User: How does this starting nanobody sit on its target, a DUF2141 domain-containing protein from Hyphomicrobiales?

Target: MLRTSIALAALLASVVPSAAADLSITVEGLRNRTGSLSVCLFRDSAEFPDCGASKSAIRRTVPASAAGQPIRFRDLAPGAYAVTVLHDENSDGKLDTNLLGIPKEGVGITNNRLPRFSAPTFGDARIEMPAGRRQTVTLVYW

Nanobody: QVQLVESGGGLVQVGGSLRLSCVVSGSDFSRITVGWYRQAPGKRREMVADIKNEGNINYAGSVKGRFTISRDNAKKTSYLQMNNVKPEDTGVYYCRLGYIIDYWGQGTQVTVSS

Structure prediction before any mutation:
Amino acid sequence: MLRTSIALAALLASVVPSAAADLSITVEGLRNRTGSLSVCLFRDSAEFPDCGASKSAIRRTVPASAAGQPIRFRDLAPGAYAVTVLHDENSDGKLDTNLLGIPKEGVGITNNRLPRFSAPTFGDARIEMPAGRRQTVTLVYW
Amino acid sequence: QVQLVESGGGLVQVGGSLRLSCVVSGSDFSRITVGWYRQAPGKRREMVADIKNEGNINYAGSVKGRFTISRDNAKKTSYLQMNNVKPEDTGVYYCRLGYIIDYWGQGTQVTVSS
């Protein structure tokens, strides 16, 4: 008597580790190409958007004359990130302000949802890596 | 327009106490890091204390246990309570607001005399 063996194909749910990926930031909306662009990558929501005092943020500074070339953060683990961009038109490190003390530098965040009357939150700028690995940040000037 | 105005500086005896205030206008205060820095003559400006946007507090090792930072979000005011002051605490004390762009006050002088 021939017995047909039914092979039970168990679908093994393979755990594919999410691969690290590079984040590319393209900055748009510069009112000029003088000075520098300072880009700050945050993973810790408690530090966002404070680039200057953050101990864990990863910083990139490039000439504003090189705008149009993506700014890259390499080998990022999967998860949530947020990015700030500052256009410092006078690379002497001084903050330019108008007569009312308002900063004149251009600023932006990932997702381009800079609040009009409040500080941005991490959630406003939140992107998920690796899916969000290509971002365009449009600067706002006051 | 964001403005920060420090007050409460002055002359204080070694071992004494002083309370600094920083009043912020023109910005949302409650979700932004506020900090105190100081600069002695001939030295770089250094962090004294900050309160992060989610409430974590940090102190420089040289002031921990002697200074207390606090904030009153309703008044948009930060306080630095300075207790048991030492000669090395002498300097100009600056309030900082950590938005995408740093905002600084004009500073208030603290002088510790023996």

Advisor: All structures and binding outcomes here are computed, not measured. Numbering runs sequentially along each chain, not by an antibody scheme.

In the binder's CDR1, D28 and R31 meet target S118, and I32 meets target A119. In CDR2, N53 hydrogen-bonds to the backbone of target S45 and F48, with E54 alongside. CDR3 pairs R96 with target D50 and lays Y99, I100 and I101 over largely nonpolar surface. Each variant is compared with the parent, the best design so far.

User: Binder D102 sits near the like-charged target D50, and Y103 grazes target L95. Quick question: does D102E/Y103W improve binding?

Advisor: No, predicted binding stays about the same, so the parent stands. E102 brushes target G52 and K94, and W103 still only grazes L95. Neither larger side chain seems to gain much grip.

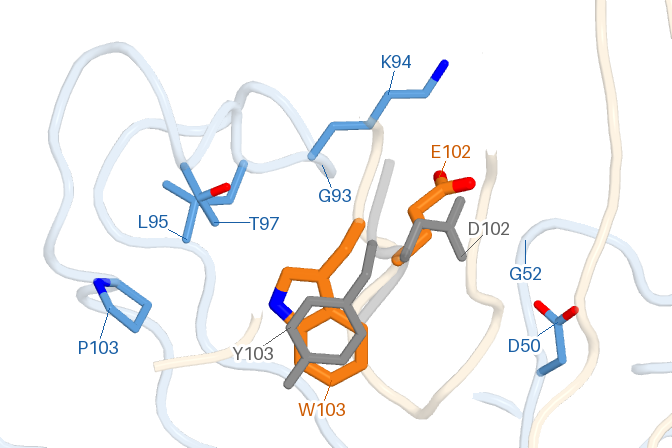
D102E/Y103W near target D50, K94 and L95, with old side chains gray, new ones orange and target residues blue. Throughout, dashed lines are the polar contacts of just the one model drawn; the text follows the consensus of the predictions, so the two can differ.

User: Y99 rests on target A119 and P120, and I100 on target P49, T84 and V107. Would you expect Y99F/I100F to help engagement?

Advisor: No, it should hinder engagement. The variant has no reliable modelled placement, so either the missing hydroxyl or the added bulk could be responsible.

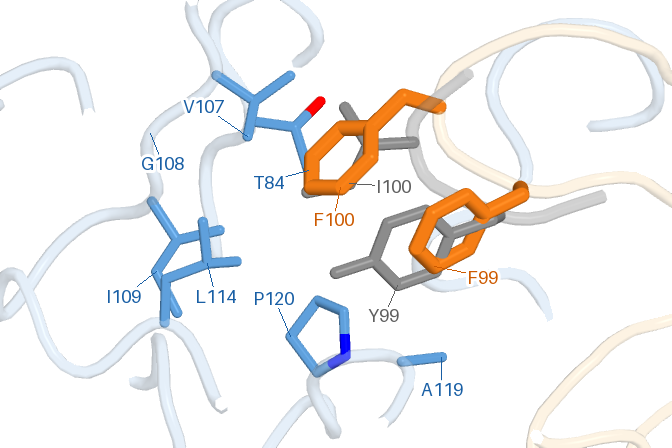
Y99F/I100F near target T84, V107, A119 and P120.

User: I32 touches target A119, and R96 forms a salt bridge with target D50. Tell me what I32G/R96W does to affinity.

Advisor: It lowers predicted affinity, and the pose becomes uncertain. Glycine gives up a nonpolar side chain and tryptophan cannot pair with an acid's charge; either could matter.

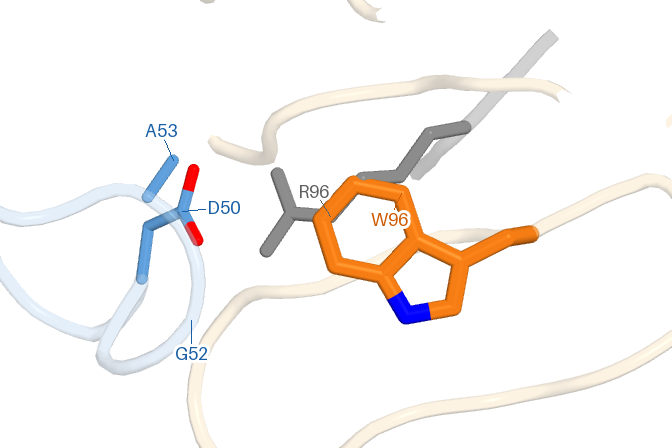
R96W near target D50, G52 and A53.

User: Next to I100 on its target patch, I101 contacts target L86 and L95. Does I100L/I101A make the association less stable?

Advisor: Yes, it is predicted to be less stable, with no dependable pose. Leucine branches differently and alanine covers less surface, so a poorer fit is plausible.

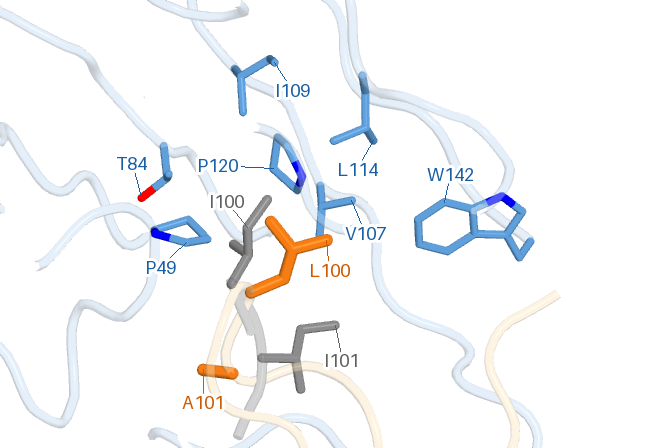
I100L/I101A near target P49, T84 and V107.

User: R31 hydrogen-bonds to target S118, while E54 bonds to target S45 and touches A46. Does R31G/E54D do anything to binding?

Advisor: Yes, it strengthens predicted binding, and this becomes the parent. G31 makes no consistent contact, and D54 keeps only A46. Both hydrogen bonds are evidently dispensable, but the contacts don't explain the gain.

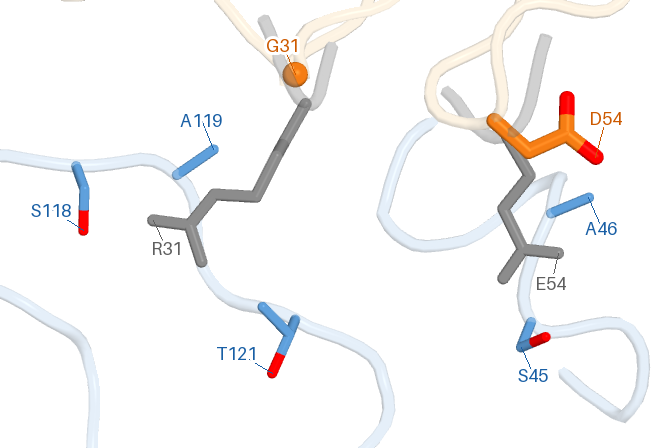
R31G/E54D near target S45, A46 and S118.

User: D28 lies against target S118, and Y99 covers target A119 and P120. Were the binder to carry D28P/Y99S, how would it fare?

Advisor: Likely better than the parent, so both edits carry forward. P28 keeps S118, S99 skims target P49, D50 and C51, and binder I101 loses its hold on target L86. Proline may stiffen CDR1, or serine may give the loops room to settle.

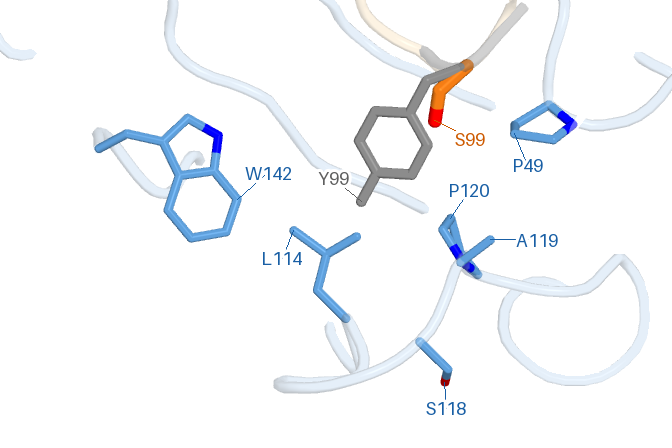
Y99S near target P49, A119 and P120.

User: I32 touches target A119, D54 target A46, and I101 now target V107. Quick question: does I32V/D54N/I101T improve binding?

Advisor: Yes, predicted binding goes up, giving a new parent. N54 keeps A46, V32 just reaches A119, and T101 lightly meets target L86, E105 and V107. Elsewhere, binder P28 gains target A119, and binder T33 meets and hydrogen-bonds to target D50. Smaller side chains may allow closer seating, and removing a negative charge may suit this acidic region.

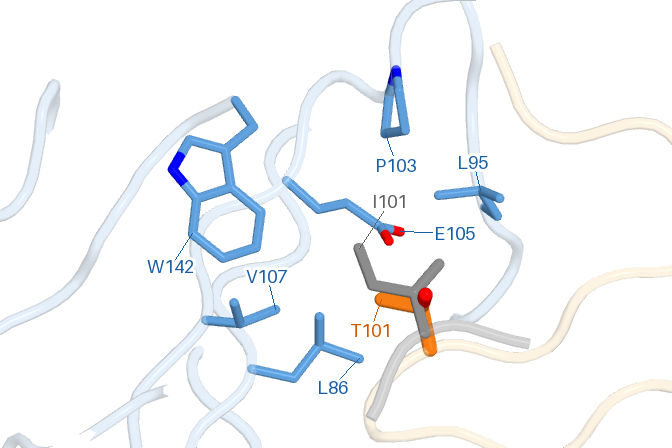
I101T near target L86, E105 and V107.

User: N54 rests on target A46, and Y103 has no lasting contact. Would you expect N54T/Y103F to help engagement?

Advisor: No, it should hinder engagement greatly. T54 keeps A46 and F103 reaches target L95, but binder N53 loses its bond to the target S45 backbone, T33 its bond to target D50, and P28 its contact with target A119. Branched threonine may disturb CDR2, though F103 could also contribute.

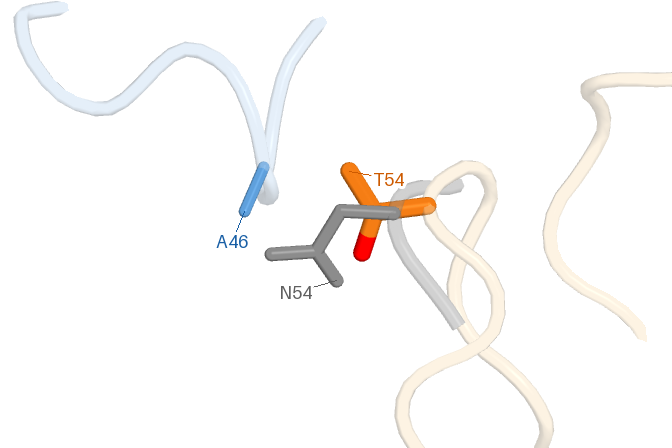
N54T beside target A46.

User: T33 bonds to target D50, and I100 nestles among target P49, T84, V107 and P120. Tell me what T33S/I100F does to affinity.

Advisor: It lowers predicted affinity sharply. S33 keeps the bond. F100 trades P49 for target I109 and L114, and binder P28 loses target A119. The ring reaches farther but may shift the binder's seating.

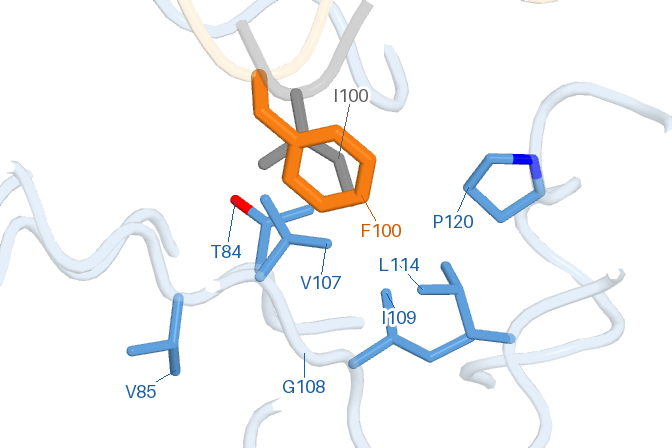
I100F near target T84, V107, I109 and L114.

User: Starting from those same contacts, T33 with target D50 and I100 with its patch, does T33N/I100Y make the association less stable?

Advisor: Yes, far less stable in the prediction. N33 loses the bond and only brushes target A46, E47 and D50. Y100 keeps target T84, V107 and P120 but, like phenylalanine, loses P49, suggesting that rings fit poorly here.

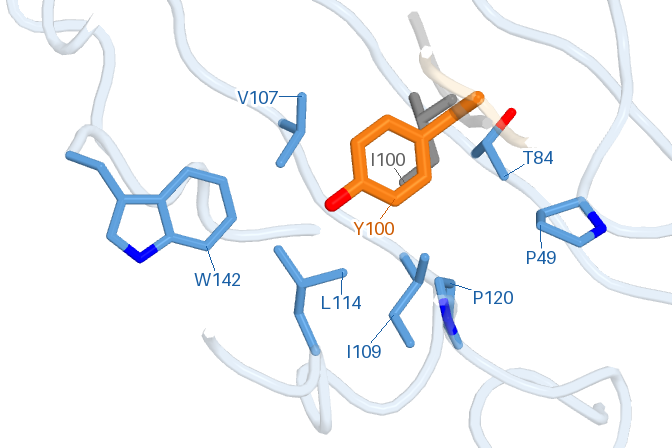
I100Y near target P49, T84, V107 and P120.

User: S99 skims target P49 and D50, and Y103 has no regular partner. Does S99Y/Y103F do anything to binding?

Advisor: Yes, it weakens predicted binding. Y99 regains target A119 and P120, and F103 grazes target G101. However, binder I100 loses P120 and T33 loses its bond to target D50. Tyrosine may crowd its neighbours, consistent with the earlier gain alongside serine, but F103 has also appeared in another weaker variant.

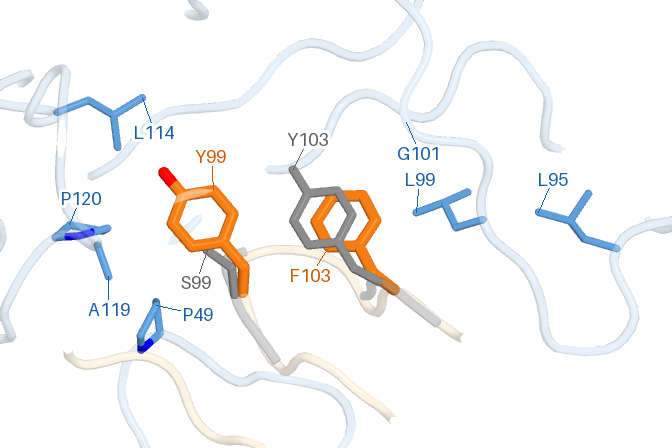
S99Y/Y103F near target L95, G101, A119 and P120.

User: Binder K52 lightly touches target A46 and A53, and G98 brushes target D50. With K52F/G98Y, how would the binder fare?

Advisor: Likely far worse than the parent, with no trustworthy pose. Two rings may not fit there, and the binder loses a positive charge near target acids.

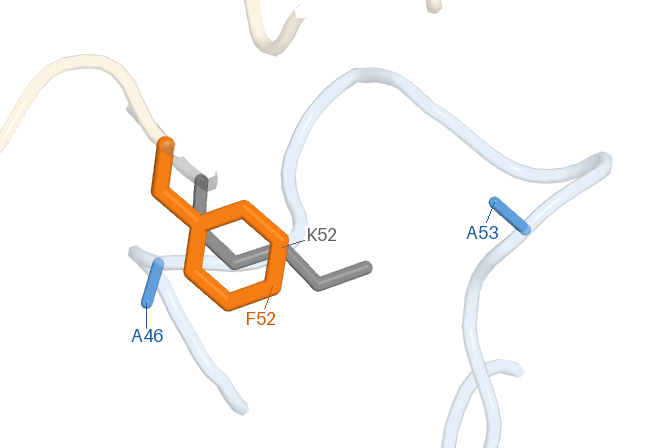
K52F, overlaid on the parent's pose, near target A46 and A53.

User: P28 rests on target S118 and A119, and I100 on target P49, T84, V107 and P120. Quick question: does P28N/I100F improve binding?

Advisor: No, predicted binding is much worse. N28 keeps its contacts and adds a hydrogen bond to the S118 backbone, while F100 again swaps P49 for target I109 and L114. The recurring ring is the natural suspect, although losing proline may count too.

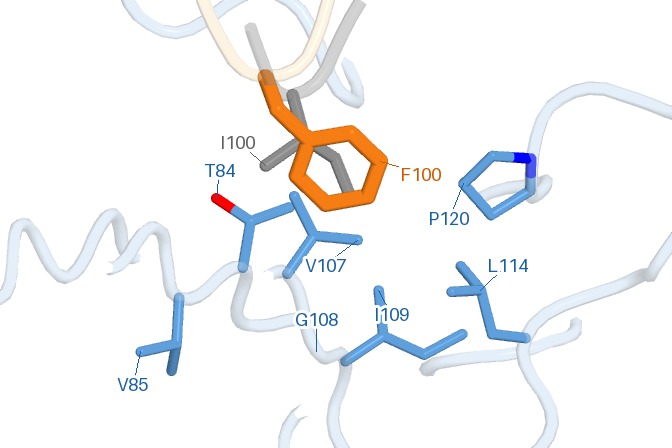
I100F near target V107, I109, L114 and P120.

User: K52 grazes target A46 and A53, while N53 bonds to the backbone of target S45, A46 and F48. Would you expect K52H/N53W to help engagement?

Advisor: No, it should hinder engagement severely, and the placement is uncertain. Tryptophan probably cannot reproduce the small amide's bonds to this helix and adjoining loop, and histidine is mostly uncharged.

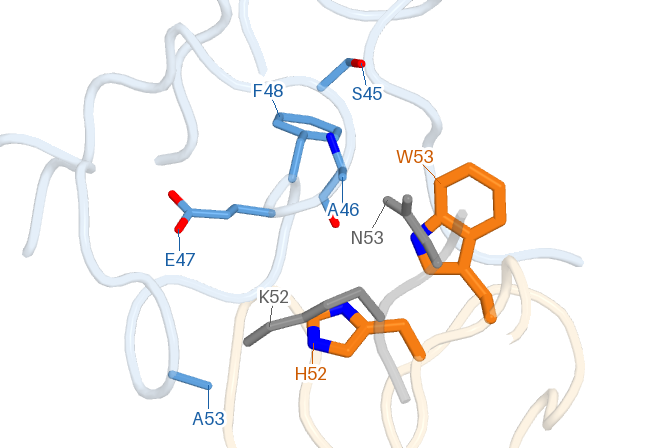
K52H/N53W near target S45, A46, E47 and F48.

User: V32 just reaches target A119, and Y103 lacks a stable contact. Tell me what V32Y/Y103R does to affinity.

Advisor: It raises predicted affinity, and this becomes the parent. Y32 spreads over target P49, A119 and P120, and R103 lies against target L95. Rings pack well against prolines, and arginine's long stem can cover leucine, so either may help. Binder T33 loses its bond to target D50 and I100 loses P120, so neither contact appears essential.

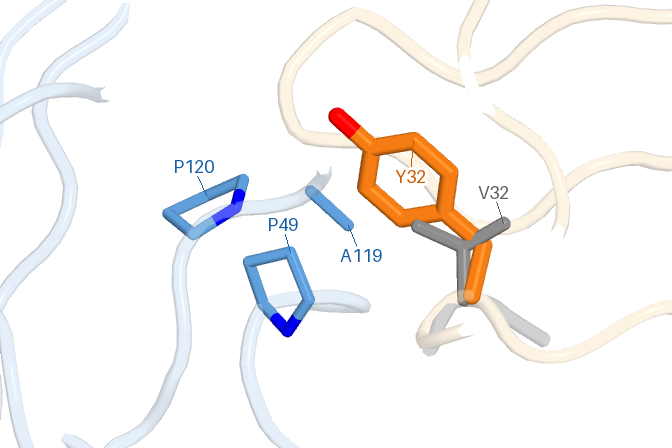
V32Y near target P49, A119 and P120.

User: Y32 covers target P49, A119 and P120, and T101 now leans on target E105. Does Y32F/T101S make the association less stable?

Advisor: Yes, it is predicted to be much less stable, with no convincing pose. Only a hydroxyl and a methyl group are removed, and the contacts cannot say which matters.

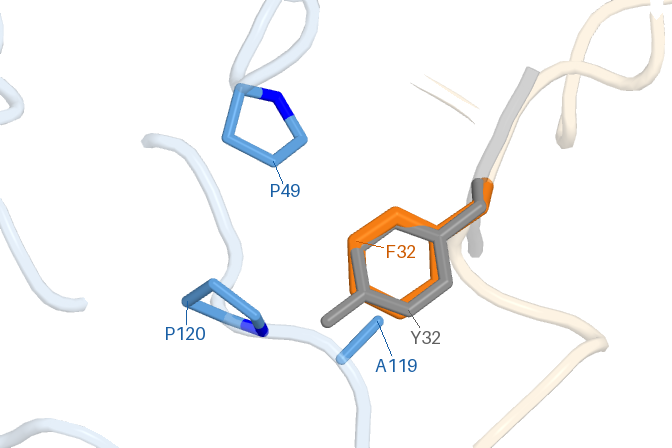
Y32F, overlaid on the parent's pose, near target P49, A119 and P120.

User: G31 grazes target F48 and A119, beside Y32 on the same patch as before. Does G31S/Y32F do anything to binding?

Advisor: Yes, it weakens predicted binding greatly. S31 keeps those light contacts, but F32 loses target P120. Binder K52 exchanges the parent's salt bridge to target E47 for a bond to the target A53 backbone, and T33 regains its bond to target D50. Both F32 variants fare badly, hinting that tyrosine's hydroxyl helps position the ring, though neither isolates it.

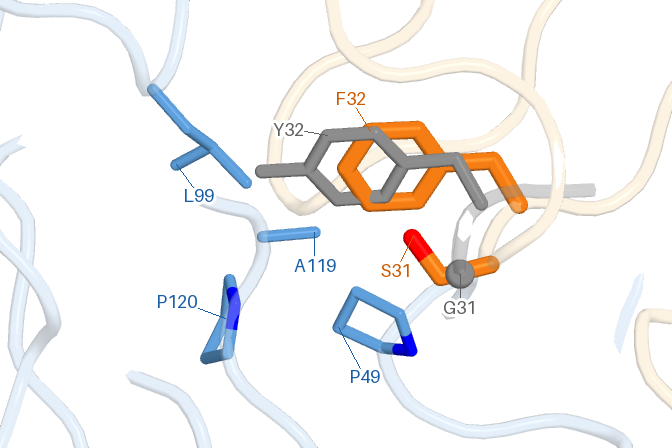
G31S/Y32F near target P49, A119 and P120.

User: Which design comes out best, and what does this target want?

Advisor: The best carries D28P/R31G/I32Y/E54N/Y99S/I101T/Y103R. It is predicted to bind far better than the start, with a confidently modelled interface.

Final sequence: QVQLVESGGGLVQVGGSLRLSCVVSGSPFSGYTVGWYRQAPGKRREMVADIKNNGNINYAGSVKGRFTISRDNAKKTSYLQMNNVKPEDTGVYYCRLGSITDRWGQGTQVTVSS

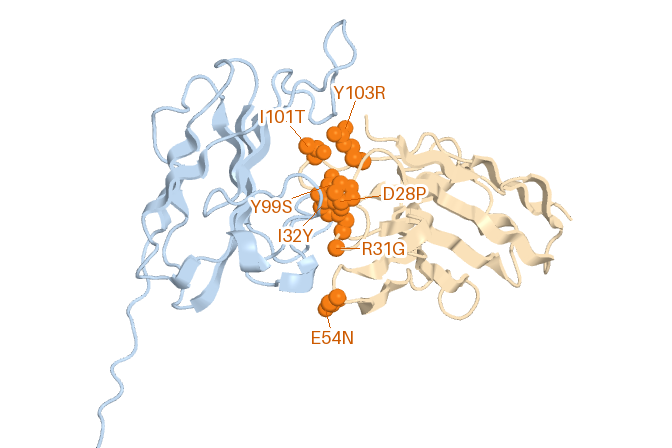
The final complex, with the target pale blue, the binder pale orange and side chains that differ from the start as orange spheres.

Because edits came in groups, each position's role is an inference. The predictions favor two nonpolar anchors on the binder: tyrosine at 32 over target P49, A119 and P120, and isoleucine at 100 against target P49, T84 and V107. They also favor N53's small amide against the target's S45, A46 and F48 backbone, and positive K52 and R96 opposite target E47 and D50.

Around these, the favored design has P28 on target S118, T33 on D50, N54 on A46, T101 on E105 and R103 on L95, with small residues at binder positions 31, 98 and 99.

The predictions argue against rings at binder positions 52, 53, 96, 98 and especially 100, and against phenylalanine at 32 or 103. An extra hydrogen bond or a wider contact is no guarantee of better predicted binding, particularly when the anchors shift.